Designing a minibinder against a Coemansia MICOS complex subunit

The target is a MICOS complex subunit from Coemansia, possibly a single domain of it: MQPRVVYEGGLTKAAKVMKLASIASFVGASAAVPFFFTGDSAVPSAARTILALTTIGMTGSSTGIVTWALRPYITSISVLSTEEITAQTPLLVETMTVLAQPKVRLVFPEQLKPATQPLSSWVVDEISQELNDKAAKVLEEVNKGRKRLVTVAKPGDLFYAHMEGGLGSEMEQIIAVAGPSQA

The starting design is a 65-residue minibinder: WKLERILKILFEFQVELGKKLVKLFFLFKNAKDEDEAEELLEEAKELIELFFKEYGEFFEEIEED

Predicted structure:
């Protein structure tokens, strides 16, 4: 009842499909590798080993790069308050796991500082003493009945949100109350 | 827009990787002697070259960010 969505990533579907395709490619390639070592084939043993390493290496590297590039991408942001959004309003920020599953983290706008890392808008800063106590209460309430538990965002976590045009008023409020934000 | 372009580069690489892997599998299945095995290894070399070309473009886009 409490959480309401104030932001959805415009490329969420495309990003999810891309990640799943890379994983499917890696799994498919890994399943095909034993085929290189069975049956009657004119291909020498050394060549089969090179093919196996190439196949696994290329698909694995591709999956790793896709996973790394998409790790900060925010698929949605939800707020837990019906009141005006402040720097202390708890936010539930959703990103994707390695397997394209939802990962939800609790963060406060006060913690969000401009990121210098590529493909990122925000980096999570240290939580204040008073917000730490608030976070514990919020987590206890939010995690009632959930299978995938919400965790607290850690200092150094990276997030990317598209901040140009078409934003709802609440998302604009979040951007305004975050630490120094980027254009 | 930077992220969309990067995703396009990654997507195009996934498509080309898939095509090359299917071709490698087909060549492996039909290899009859060492000459055909050598052709297979050349195709694997081409896959490695494709990887470095495409991810070179990817990392150049990231560096501009």
């Amino acid at each position: 009842m409490q959480p309401r969505v104030v932001y959805e990533g415009g490329l969420t579907k495309a990003a999810k499909v891309m990640k799943l395709a890379s994983i499917a490619s890696f799994v498919g390639a890994s399943a095909a590798v034993p085929f290189f070592f069975t049956g009657d084939s004119a291909v020498p043993s050394a060549a089969r080993t090179i093919l196996a390493l190439t196949t696994i290496g290329m698909t694995g590297s591709s999956t790793g790069i896709v996973t790394w590039a998409l790790r900060p991408y925010i698929t949605s942001i939800s707020v837990l308050s019906t009141e005006e959004i402040t720097a202390q309003t708890p936010l539930l920020v959703e990103t994707m796991t390695v397997l394209a599953q939802p990962k939800v983290r609790l963060v406060f706008p006060e913690q969000l500082k401009p990121a210098t890392q590529p493909l990122s808008s925000w980096v999570v800063d240290e939580i204040s003493q008073e917000l730490n106590d608030k976070a514990a209460k919020v987590l206890e309430e939010v995690n009632k009945g959930r299978k995938r538990l919400v965790t607290v965002a850690k200092p150094g976590d990276l997030f990317y949100a598209h901040m140009e045009g078409g934003l709802g008023s609440e998302m604009e409020q979040i951007i305004a109350v975050a630490g120094p934000s980027q254009a | 827009w930077k992220l969309e372009r990067i995703l396009k580069i990654l997507f195009e690489f996934q498509v080309e990787l898939g095509k090359k892997l299917v071709k490698l599998f087909f060549l492996f299945k039909n290899a009859k002697d060492e000459d055909e095995a050598e052709e297979l290894l050349e195709e694997a070399k081409e896959l490695i070259e494709l990887f470095f070309k495409e991810y070179g473009e990817f990392f150049e886009e990231i560096e501009e960010d």

All structures and binding effects described here are computed, not measured in a laboratory.

The binder lays two helices against a largely helical, hydrophobic surface. Its first helix runs from target Leu11 past Met18 to Phe36, and its second returns along target Ile50, Met58 and Trp68. Binder Gln14 and Tyr55 both hydrogen-bond to target Ser62. Each variant alters the incumbent, the best design so far, and replacements always name binder residues.

What does Phe28Leu do to a position that rests against target Phe36, Ser41, Val43 and Arg48?

Result: The modelled interface deteriorates, and the variant has no reliable pose. Leucine is probably too small to span this patch as the ring does.

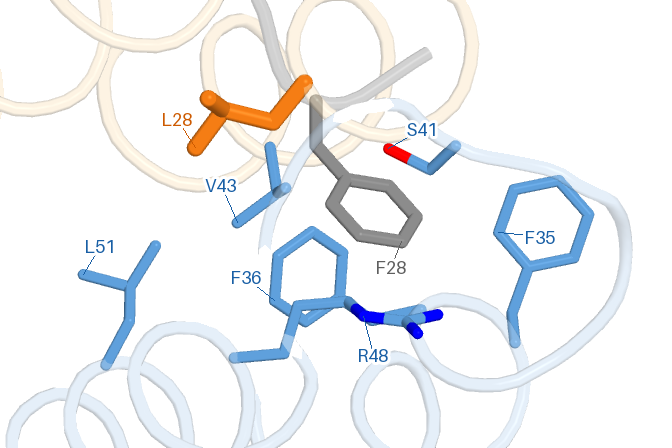
Phe28Leu beside target Phe36, Ser41, Val43 and Arg48, with the old side chain gray, the new one orange and target residues blue. Dashes in these pictures mark polar contacts in a single prediction; some don't hold up in repeat predictions, and the text doesn't count them.

How does Leu40Ala fare, given that the leucine contacts target Val43 and Leu51?

Result: The score is essentially unchanged. Alanine only grazes Val43, but binder Leu24 now meets target Leu51, perhaps compensating amid other small shifts. Leu40 stays.

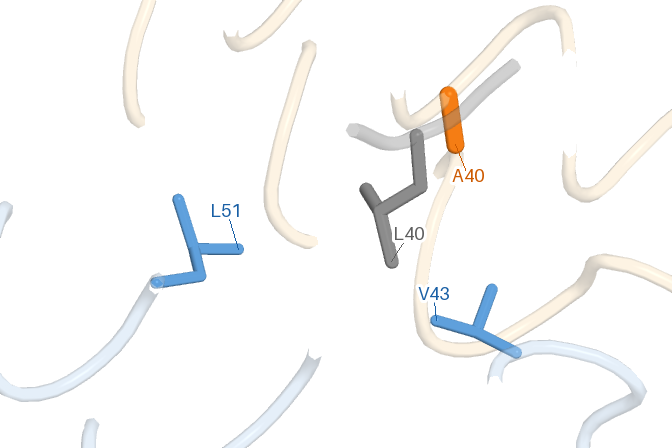
Leu40Ala near target Val43 and Leu51.

What follows from Glu63Tyr, where the glutamate makes no lasting contact with the target?

Result: The replacement is predicted to strengthen binding and is carried forward. The tyrosine lies against target Pro118, and aromatic rings often stack well on proline, which may explain the gain.

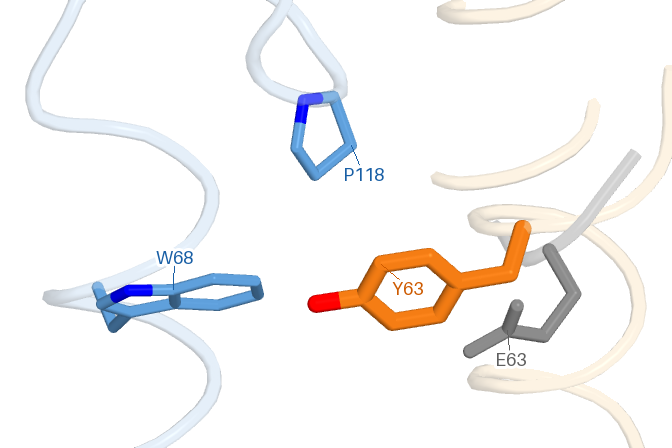
Glu63Tyr with target Trp68 and Pro118.

Phe11 leans on target Met18. What happens with Phe11Val?

Result: This variant is inferior by the score and cannot be placed with confidence. Short, branched valine likely covers less of the target and is less suited to a helix.

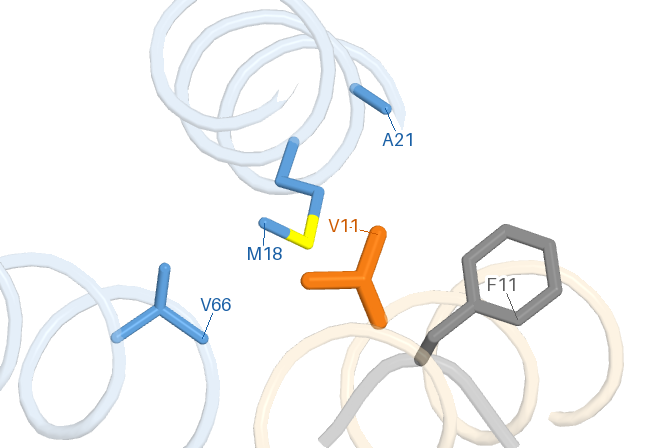
Phe11Val near target Met18, Ala21 and Val66.

What do Asp33Glu and Phe51Ile do together, when the aspartate brushes target Ala42 and the phenylalanine contacts target Met58 and Ser61?

Result: Predicted binding holds level, and neither is kept. Glu33 still brushes Ala42, while Ile51 retains Met58 but leaves Ser61. Binder Tyr55 shifts its hydrogen bonding to target Ser61 and the Ser62 backbone, possibly making up the difference.

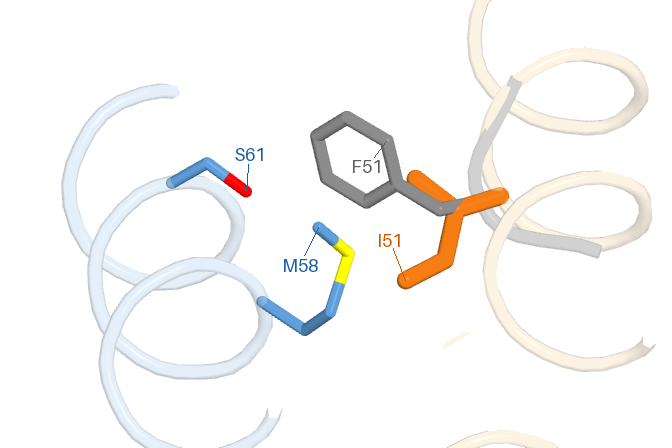
Phe51Ile beside target Met58 and Ser61.

How does Leu3Met affect a position sitting against target Leu11, Tyr73 and Tyr160?

Result: The modelled interface improves, giving a new incumbent. Methionine keeps those partners and adds target Leu119, plausibly because its long, flexible chain reaches further into the hydrophobic cluster. Binder Gln14 also gains a hydrogen bond to target Ser25.

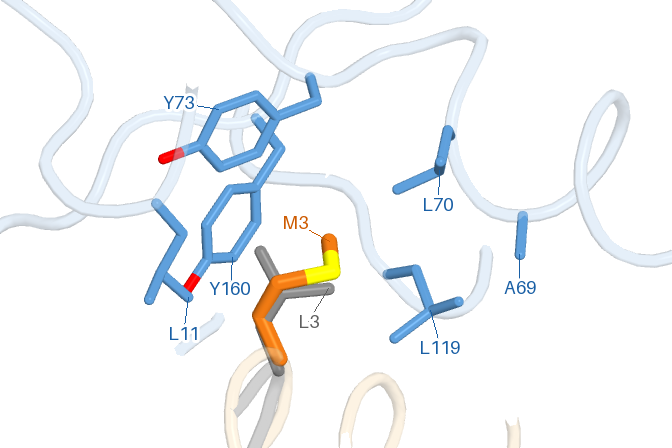
Leu3Met among target Leu11, Tyr73, Leu119 and Tyr160.

Lys20 has no persistent partner on the target. What comes of Lys20Ser?

Result: The score scarcely moves, and lysine remains. Serine makes no steady contact either, so the position appears to lie outside the interface.

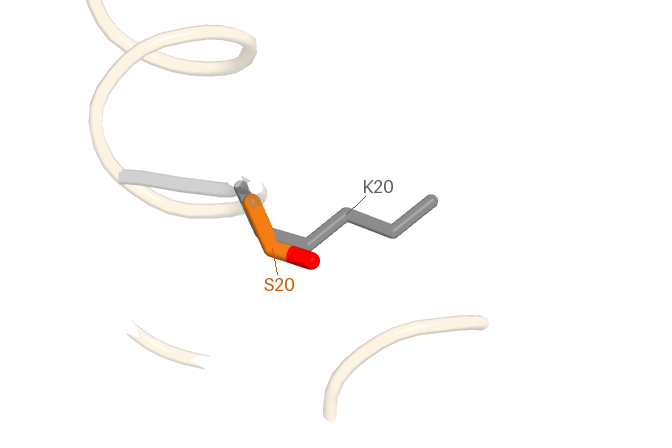
Lys20Ser, with no target residue close enough to be drawn.

What is the effect of Leu7Met, where the leucine touches target Leu11 and Leu70?

Result: Predicted binding is about the same, so Leu7 stays. Methionine adds target Ala14, Ala15 and Met18, and new hydrogen bonds link binder Trp1 to target Glu164 and binder Gln14 to the Met18 backbone. However, Gln14 and Tyr55 lose their bonds to the target serines, which may cancel the gains.

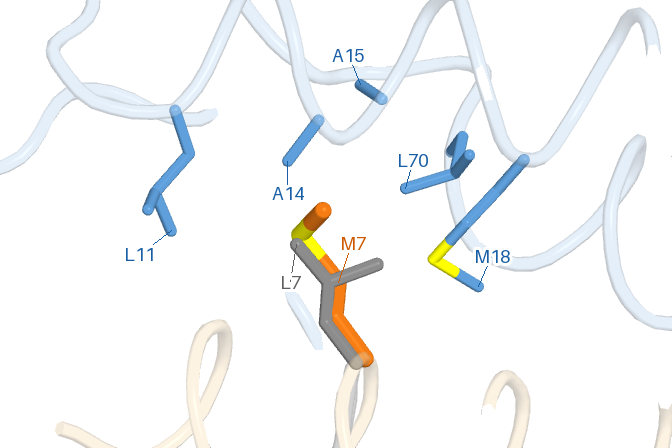
Leu7Met among target Leu11, Ala14, Ala15, Met18 and Leu70.

How does Phe11Tyr compare with the phenylalanine resting on target Met18?

Result: The two are comparable by the score, and Phe11 is retained. Tyrosine only skims Met18, and binder Tyr55 loses its bond to target Ser62. Since tyrosine is tolerated and valine is not, a large ring may matter more than close contact with Met18.

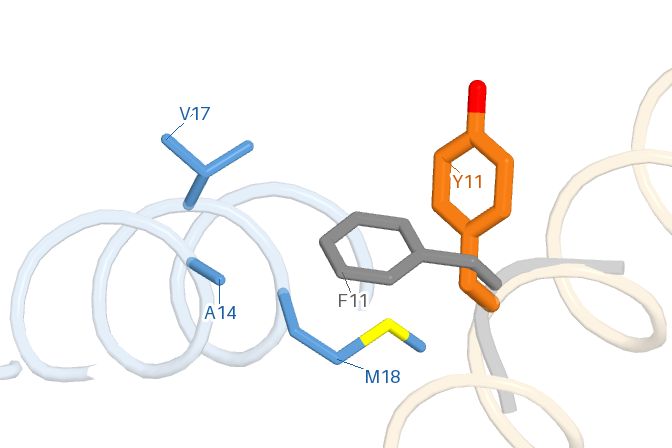
Phe11Tyr near target Ala14, Val17 and Met18.

What happens when Phe11Val accompanies Gln14Asn? The phenylalanine touches target Met18, while the glutamine contacts target Met18, Ala21 and Ser22 and hydrogen-bonds to Ser25 and Ser62.

Result: The pair is predicted to weaken binding greatly, leaving no dependable pose. The drop exceeds that of Phe11Val alone, suggesting that asparagine is too short to bridge the serines, although it is never tested separately.

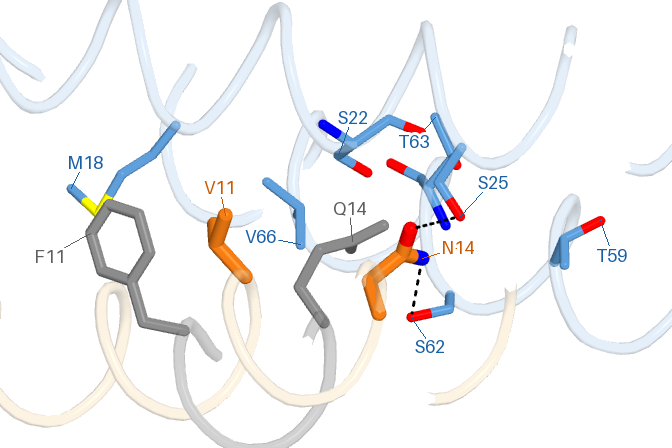
Gln14Asn and Phe11Val near target Met18, Ser22, Ser25 and Ser62.

Tyr55 hydrogen-bonds to target Ser62 and lies against target Ile65. What does Tyr55Glu bring?

Result: The modelled interface is about as good as before, and Tyr55 stays. Glutamate keeps the Ile65 contact without the hydrogen bond, and binder Gln14 loses its bond to target Ser25. Neither bond seems essential.

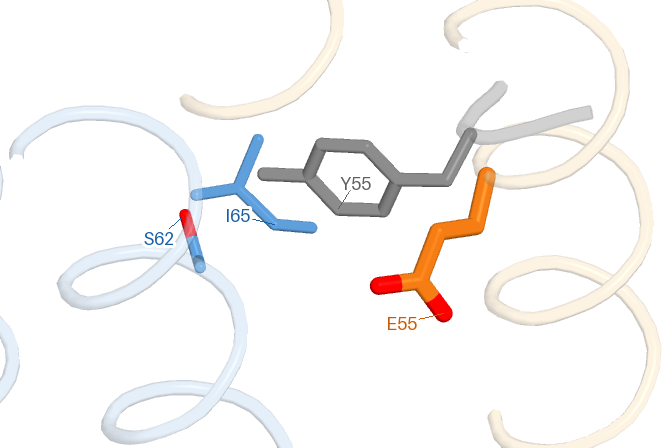
Tyr55Glu beside target Ser62 and Ile65.

What about Phe59Tyr, at a position that just grazes target Trp68?

Result: Predicted binding shows no real change, and the incumbent stands. Tyrosine finds no steady partner, so its hydroxyl apparently offers nothing. The bonds from binder Gln14 to target Ser25 and binder Tyr55 to target Ser62 lapse without evident cost.

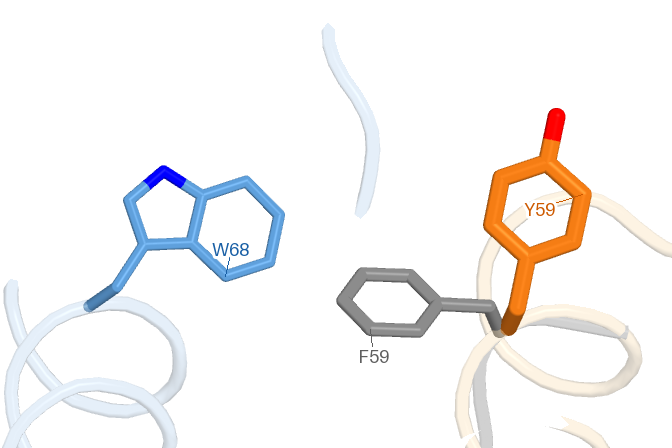
Phe59Tyr near target Trp68.

How does Leu7Val fare in place of the leucine contacting target Leu11 and Leu70?

Result: It roughly ties the incumbent by the score and is not adopted. Valine trades those partners for target Met18. With methionine also tolerated, this position seems to accept hydrophobic side chains of various sizes.

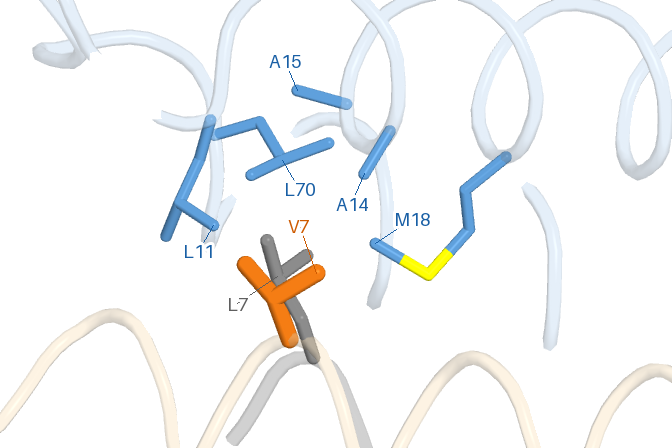
Leu7Val among target Leu11, Met18 and Leu70.

Leu24 makes only glancing contact with target Leu51. What does Leu24Ile change?

Result: The variant is superior by the score and becomes the incumbent. Isoleucine settles against target Thr55, while binder Leu21 gains target Thr59 and binder Ala44 gains target Thr54. Branching nearer the backbone may fit this threonine-rich stretch more snugly.

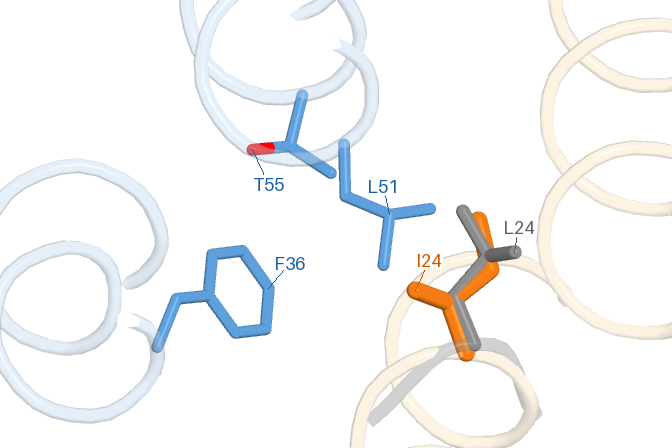
Leu24Ile with target Phe36, Leu51 and Thr55.

What do Glu34Pro and Ile62Val do together? The glutamate skims target Ala42 and Pro44, and the isoleucine contacts target Trp68, Pro118 and Leu119.

Result: The modelled interface improves, and both are kept. Pro34 rests on Pro44, while Val62 keeps Pro118 and Leu119 but releases Trp68. Binder Phe59 gains target Ile65, and binder Ala37 loses target Val43. Proline may steady the start of the second helix and valine may let its far end settle, but their contributions cannot be separated.

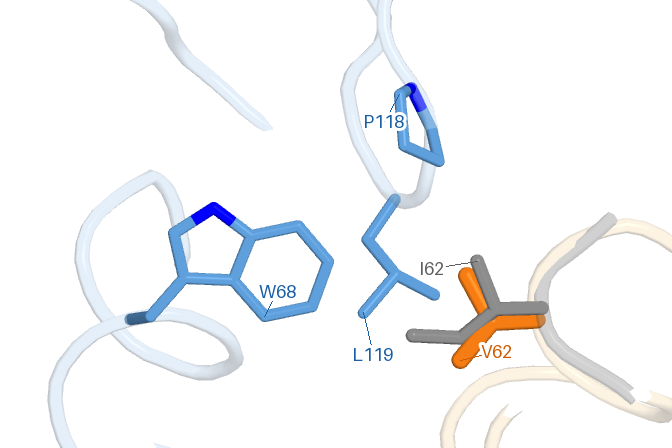
Ile62Val beside target Trp68, Pro118 and Leu119.

The best design overall carries Leu3Met, Leu24Ile, Glu34Pro, Ile62Val and Glu63Tyr. It is far superior to the start by the score, with a confidently predicted interface: WKMERILKILFEFQVELGKKLVKIFFLFKNAKDPDEAEELLEEAKELIELFFKEYGEFFEEVYED

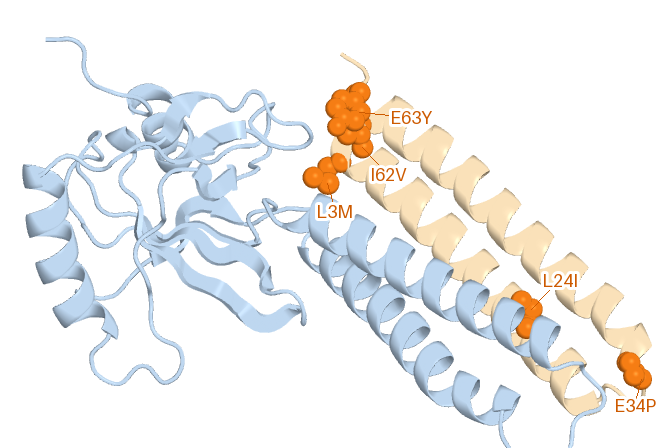
The whole final complex, with the target pale blue, the binder pale orange and side chains that differ from the start as orange spheres.

For this target, the predictions favor a long hydrophobic contact with a polar center. They favor large rings at binder position 11, beside target Met18, and position 28, beside target Phe36 and Arg48, with glutamine at 14 reaching target Ser25 and Ser62. The preferred packing uses methionine at binder position 3 near target Leu119, isoleucine at 24 against target Thr55, and tyrosine at 63 on target Pro118. Proline at 34 and valine at 62 are favored as a pair.

Binder positions 7, 20, 33, 40, 51, 55 and 59 tolerate the replacements tried, and extra contacts alone do not ensure a predicted gain. The changes to avoid are swapping the ring at 11 or 28 for a smaller aliphatic side chain and, probably, shortening Gln14.